The target is the Roadblock/LAMTOR2 domain-containing protein from Cyprinidae: MNEAEKAIKRIQAQKGVEGVIVVNAEGIPIESNLDHQHTLHYTYNFQQLLARTQRMMKDLDPQNEATLLDVQTEKNNILISTAKDYFMIAIKNSREGL

The starting design is an 88-residue minibinder: MPIRVREVSAKRARAFRRFFERNADTGNGAVGFAYEVLKAFDPELAERFRAAVAAGDLDEAFSGVKITIVFDDDADGEVFYIDFEAER

Backbone model:
Amino acid sequence: MNEAEKAIKRIQAQKGVEGVIVVNAEGIPIESNLDHQHTLHYTYNFQQLLARTQRMMKDLDPQNEATLLDVQTEKNNILISTAKDYFMIAIKNSREGL
Amino acid sequence: MPIRVREVSAKRARAFRRFFERNADTGNGAVGFAYEVLKAFDPELAERFRAAVAAGDLDEAFSGVKITIVFDDDADGEVFYIDFEAER
Repeated sequence: MNEAEKAIKRIQAQKGVEGVIVVNAEGIPIESNLDHQHTLHYTYNFQQLLARTQRMMKDLDPQNEATLLDVQTEKNNILISTAKDYFMIAIKNSREGL
Repeated sequence: MPIRVREVSAKRARAFRRFFERNADTGNGAVGFAYEVLKAFDPELAERFRAAVAAGDLDEAFSGVKITIVFDDDADGEVFYIDFEAER
């Protein structure tokens, strides 16, 4: 079991986590517990969003990079976390995450 | 204004606020950024957001939505936050 698979299982065990996707540096989802359509949708859109966010950060403060994007809505909480060689998308149900 | 910055560096907070204010009418402003975020994971919420923006109702557009960007400062190891949310 690779490190991405281990990370997904630990996160999936947390209360309220409904989906987890791990995406490699090439933009390819390498682990996901969501259906194929949602995996491709989130991977593509969040990769583009993250690239735009990092480009904006370089203009304002080139010594820093965004490491987490936290989106809270009435229905859920989506977390996008970055590392050097991959990024991870976690989807949590806001009401069940107590 | 729908942007609130929570962090330890007032200089950085002012820079981000000025950037988003200068770009308020473009895709690089706070509204354009928020729309792209919402579209990525909730197309129905994104459409509600877009419609409220077109109607000129920014309070409604950001109702029930909070977007936070977190980043590390390598020099000090501090964590900085930028929040996009309704001001009410």

The site joins a target helix, carrying F46, L49, M56, M57 and L60, to a neighbouring strand. The binder's first two helices rest against the target helix, while its second strand pairs with the target strand through backbone hydrogen bonds.

Every structure and binding effect described here is computed, not measured. Each candidate is made from the current lead and compared with it, beginning with the starting design.

## Candidate 1: position 12

Q: What does R12E, a charge reversal in the binder's first helix, do?

A: It is predicted to impair binding and is not kept. Binder R12 forms a salt bridge with target D61, so glutamate probably replaces attraction with repulsion. The variant has no reliable pose to confirm this.

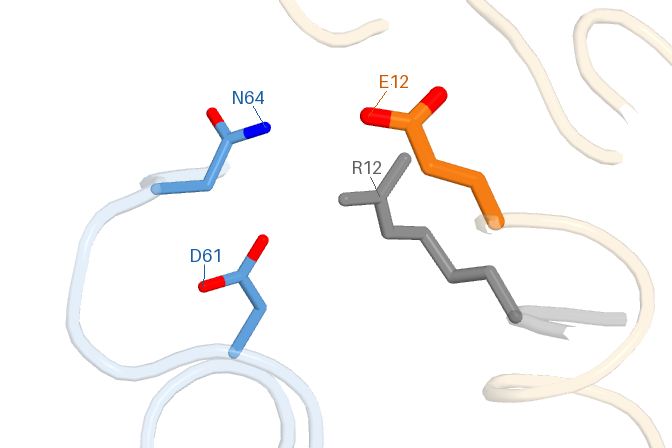
R12E is shown near target D61 and N64, with the old side chain gray, the new one orange and target residues blue. The close-ups each come from a single predicted structure, whose polar contacts are dashed; some don't hold up in repeat predictions, and the text doesn't count them.

## Candidate 2: position 40

Q: Does adding a hydroxyl to the second helix, with A40S, matter?

A: Predicted affinity is about the same, and the current lead stays. Alanine touches target N45 and F46, and serine retains the F46 contact, perhaps because the two side chains are similar in size.

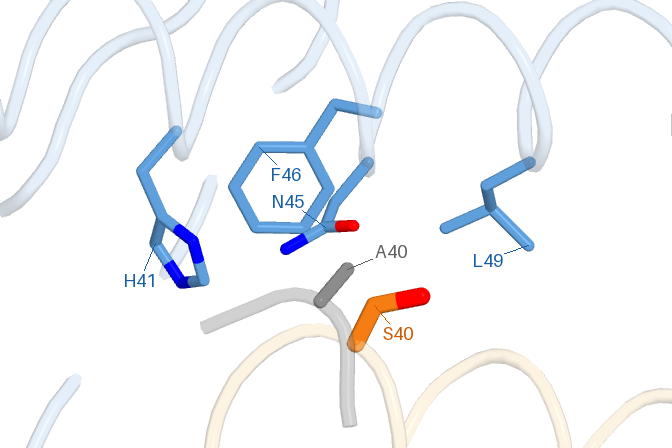
A40S is shown with target N45, F46 and L49.

## Candidate 3: positions 65, 66 and 71

Q: How does V65L+K66W+F71Y fare, enlarging side chains in and just before the second strand?

A: The predicted effect is neutral, so nothing carries forward. Binder L65 only grazes the target, as valine does. W66 keeps the backbone bond to target Q72 and adds packing against it, while Y71 stays on target M57 and trades A66 for N64. Extra contact need not bring a net gain.

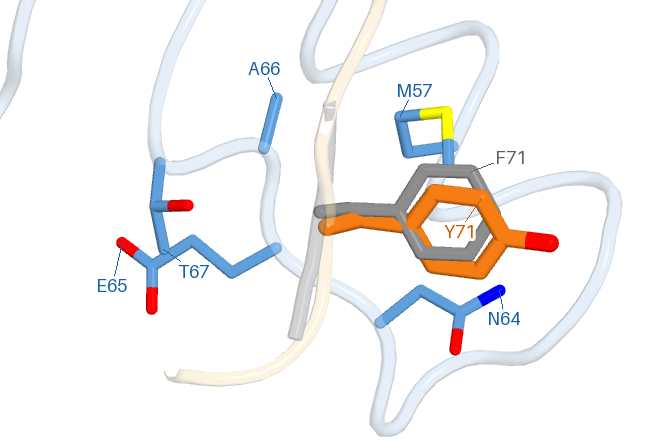
F71Y is shown with target M57, N64 and A66.

## Candidate 4: positions 16, 20 and 40

Q: What if F16M+F20N+A40F takes two rings from the first helix and adds one to the second?

A: Predicted binding hardly changes, and the current lead remains. Binder positions 16 and 20 lose steady contact with target M56, M57 and L60, and G27 loses its bond to target R52. However, F40 reaches target L49, while binder I69 and F84 pick up M57 and M56 respectively, which may compensate.

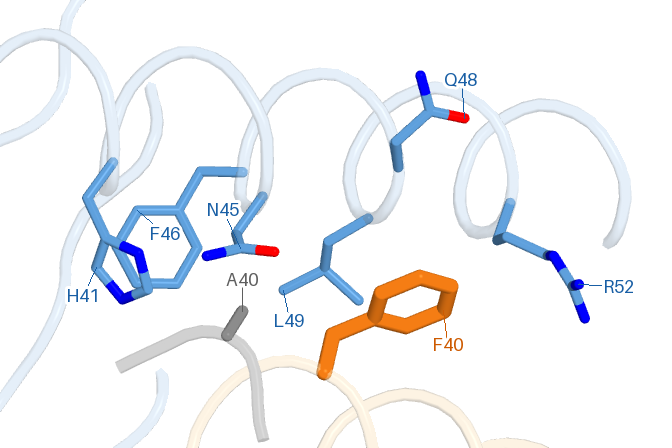
A40F is shown with target N45, F46 and L49.

## Candidate 5: position 42

Q: What follows when D42L makes the loop after the second helix more hydrophobic?

A: Predicted affinity is far lower, so aspartate stays. Binder D42 has no steady target partner in the current lead, and the variant cannot be placed with confidence. The contacts do not explain this result.

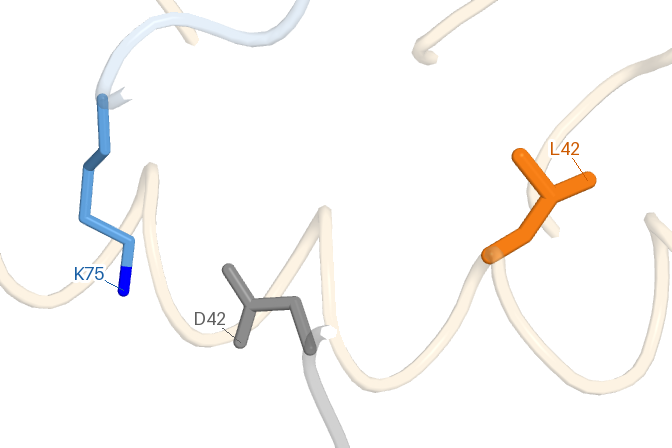
D42L is laid onto the earlier design's pose, near target K75.

## Candidate 6: charge at position 67

Q: How does the second strand respond to I67K?

A: The predicted effect is strongly negative, and the mutation is dropped. Binder I67 lies against target V71. No dependable pose emerges for lysine, but putting a charge in a nonpolar contact is likely to be costly.

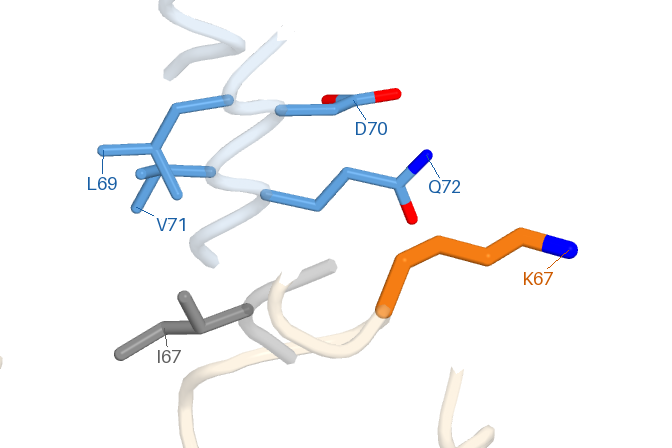
I67K is overlaid on the earlier design's pose, beside target L69, D70, V71 and Q72.

## Candidate 7: size at position 67

Q: And I67V, which removes just one carbon?

A: This is predicted to impair binding, though less severely, and isoleucine remains. The pose is again uncertain. Valine is still nonpolar and branched, so reach toward target V71 may matter as well as hydrophobicity.

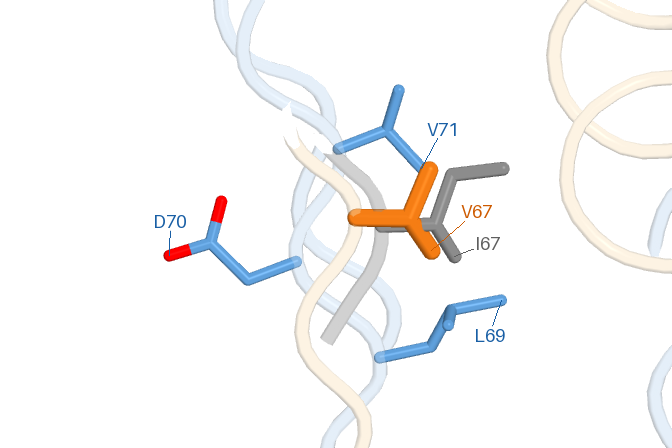
I67V is shown with target L69, D70 and V71.

## Candidate 8: positions 36, 40 and 72

Q: What comes of E36N+A40F+D72R, spanning the second helix and second strand?

A: Predicted affinity holds level, leaving the current lead in place. Binder positions 36 and 72 only brush the target before and after. F40 meets target L49 in place of N45 and F46, apparently with little net consequence.

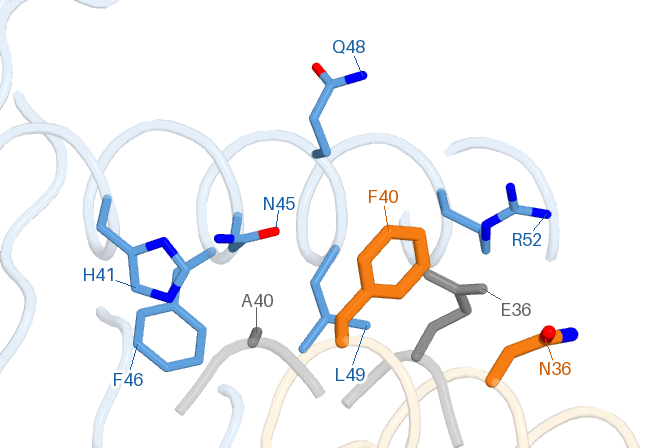
A40F and E36N are shown with target N45, F46, L49 and R52.

## Candidate 9: positions 68, 70 and 72

Q: What happens when T68N+V70W+D72L changes alternate residues of the second strand?

A: The predicted effect is negative, and the set is discarded. In the current lead, T68 pairs with target D70, and V70 pairs with target T67 and L68 while packing against the latter. The new side chains may disturb this pairing, but the pose is unreliable and no single mutation can be blamed.

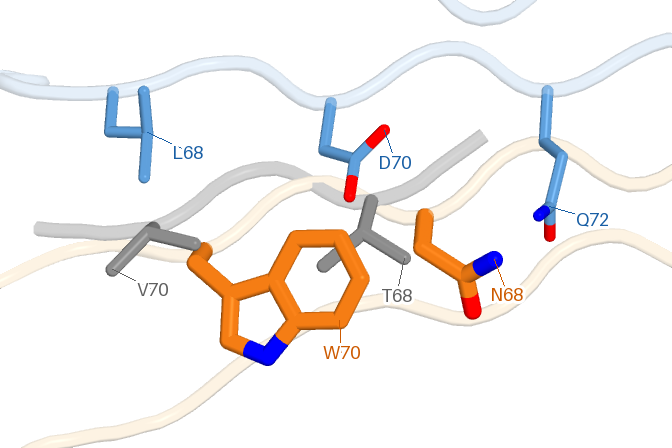
V70W and T68N are shown with target L68, D70 and Q72.

## Candidate 10: position 16

Q: What does F16V do, exchanging a ring in the first helix for a small branched side chain?

A: It is predicted to improve binding greatly and becomes the current lead. Binder F16 touches target M57 and L60, whereas valine touches only L60. Elsewhere, binder F19 gains target D59, N28 gains M56, and A40 swaps packing on N45 for a backbone hydrogen bond, although I67 loses target V71. The smaller residue may let the helix settle more favourably.

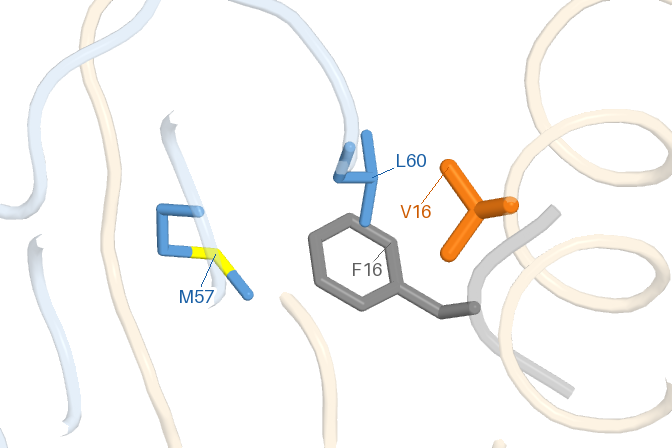
F16V is shown with target M57 and L60.

## Candidate 11: position 68

Q: How does T68Y, an aromatic residue in the second strand, compare?

A: Predicted affinity is much lower, so threonine is retained. Binder T68 bonds to target D70 through its backbone, which tyrosine could also do in principle. With no trustworthy pose for the variant, the contacts leave the loss unexplained.

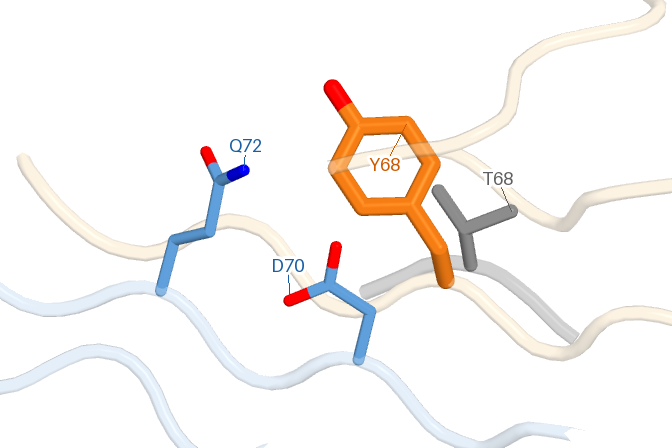
T68Y is shown with target D70 and Q72.

## Candidate 12: position 41

Q: What about F41V, at the end of the second helix?

A: The predicted effect is positive, and F41V joins F16V in the current lead. Valine keeps target F46 and I78, gives up T73 and N76, and gains V71. Binder I67 also returns to target V71, suggesting a closer fit around that residue. Backbone bonds from binder A40 to target N45 and from D72 to E65 disappear, but so does a like-charge encounter between binder D73 and target D61.

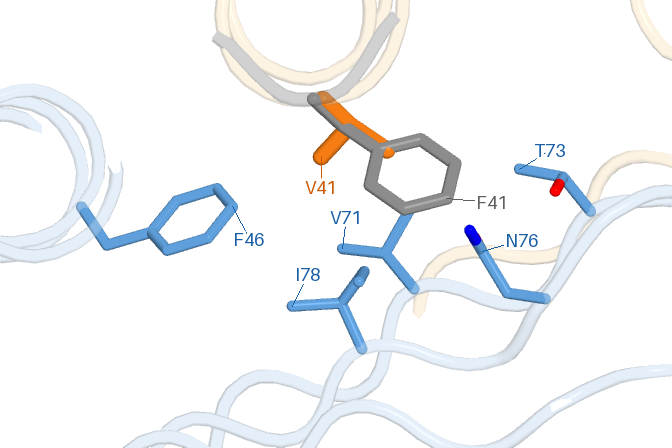
F41V is shown with target F46, V71, T73, N76 and I78.

## Candidate 13: positions 42, 44 and 67

Q: What if D42S+E44Q+I67A removes two acids and shortens a strand residue?

A: The combination is predicted to impair binding severely and is set aside. In the current lead, D42 now forms a salt bridge with target K75, E44 skims the same lysine, and I67 contacts target V71. The variant's placement is uncertain. Lost charge pairing and lost packing are both plausible causes, consistent with the earlier single mutations at 42 and 67.

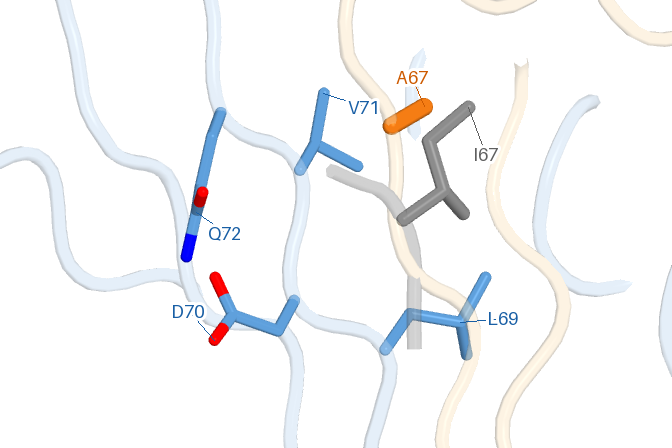
I67A is shown with target L69, D70, V71 and Q72.

## Candidate 14: positions 19, 68 and 73

Q: How does F19I+T68G+D73L fare, altering the first helix and second strand together?

A: Predicted affinity is far lower, and the current lead stands. Binder I19 keeps target M56 and L60 but loses D59, G68 keeps its bond to target D70, and L73 reaches target L68. Some new contacts appear elsewhere, while binder R12, G27 and N28 lose their links to target D61, R52 and M56 respectively. Glycine may loosen the strand, though its effect is not isolated.

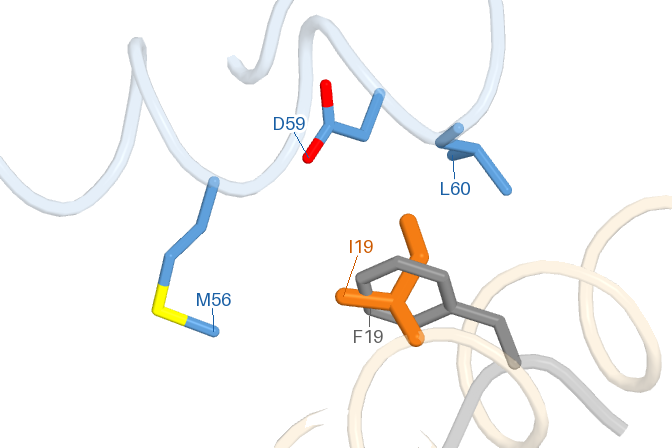
F19I is shown with target M56, D59 and L60.

## Candidate 15: positions 38, 69 and 71

Q: What results from L38A+I69E+F71W, in the second helix and second strand?

A: A large negative effect is predicted, and none of these is kept. Binder L38 has only a glancing contact, but I69 rests on target T53 and M57, and F71 shares M57. An acid and a larger ring may suit this mostly nonpolar patch poorly, although there is no credible pose to check.

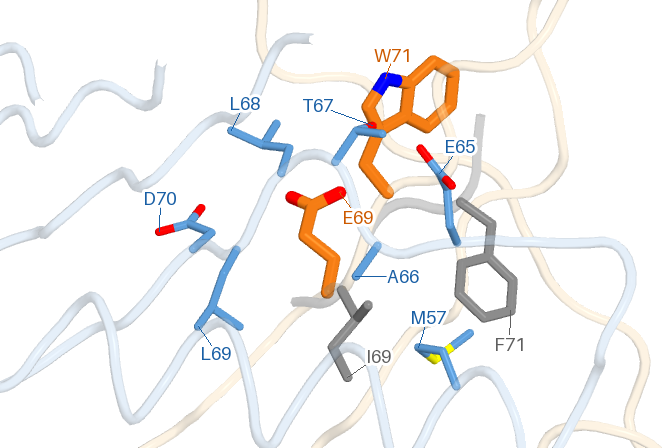
F71W and I69E are shown with target M57 and the strand from E65 to D70.

## Candidate 16: positions 71, 72 and 74

Q: What does F71V+D72R+D74K do at the end of the second strand and in the following loop?

A: Predicted affinity is higher, and all three enter the current lead. Binder V71 keeps target M57 and adds N64. R72 makes a backbone bond and a salt bridge with target E65, while K74 bonds to and packs against target Q63. This longer pairing seems to outweigh the loss of binder R12's salt bridge and I67's packing, along with like charges that meet: binder K74 near target K58, and binder D73 near target D61. No mutation earns sole credit, and D72R also appears in the neutral candidate 8.

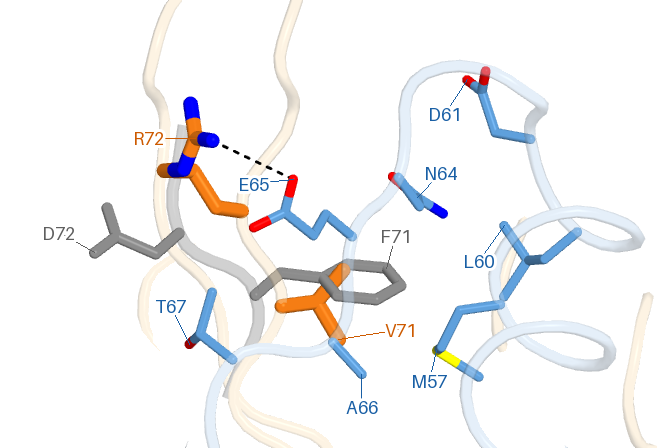
F71V and D72R are shown with target M57, N64 and E65.

## Candidate 17: position 36

Q: Does shortening an acid in the second helix, with E36D, make a difference?

A: Predicted binding is essentially unchanged, so glutamate stays. Binder E36 packs against target R52, whereas aspartate forms a salt bridge with it. The two interactions may be of similar worth.

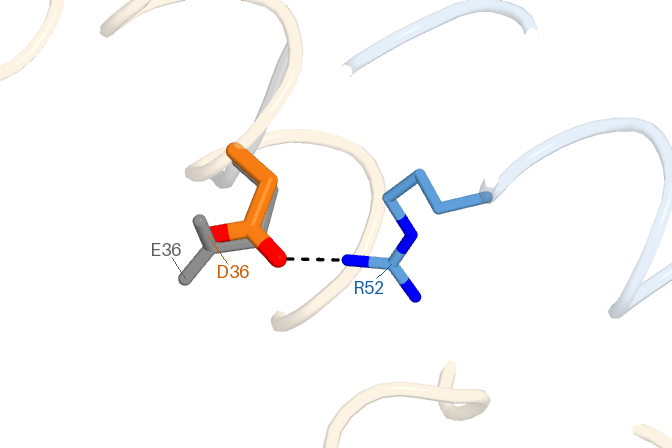
E36D is shown with target R52.

## The final design and the target's preferences

The best design overall is candidate 16, which carries F16V+F41V+F71V+D72R+D74K. It has far higher predicted affinity than the start and a confidently modelled interface.

Its sequence is: MPIRVREVSAKRARAVRRFFERNADTGNGAVGFAYEVLKAVDPELAERFRAAVAAGDLDEAFSGVKITIVVRDKADGEVFYIDFEAER

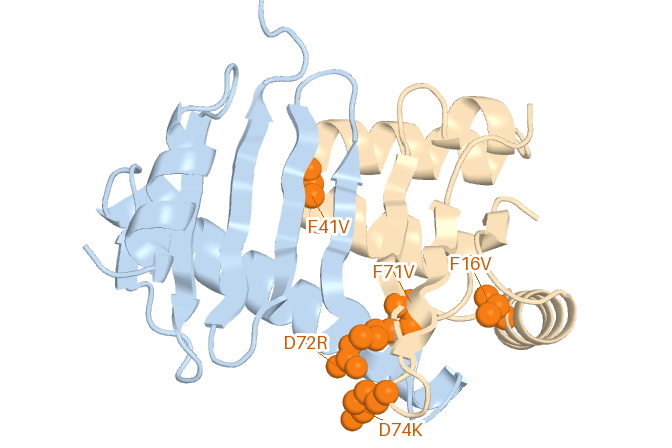
The final complex is shown with the target pale blue, the binder pale orange and side chains that differ from the start as orange spheres.

The predictions favour a binder that pairs along the target's backbone from Q63 to E74, using binder positions 64, 66, 68, 70, 72 and 74. Branched side chains suit the middle of this stretch, namely I67, T68, I69 and V70, although the last two are varied only in combinations. At its end, binder V71, R72 and K74 are favoured as a group, with the arginine meeting target E65.

Against the target helix, the predictions favour hydrophobic side chains of fitting size. Valine outperforms phenylalanine at binder positions 16 and 41, while F19, F20 and F33 cover target M56 and V37 covers L49. Binder positions 36 and 40 appear tolerant, and an aspartate at 42 is favoured near target K75.

The predictions argue against shortening or charging binder position 67, placing tyrosine at 68 or leucine at 42, and putting an acid at 12 near target D61. On evidence from combinations only, glycine at 68 and an acid at 69 are also best avoided.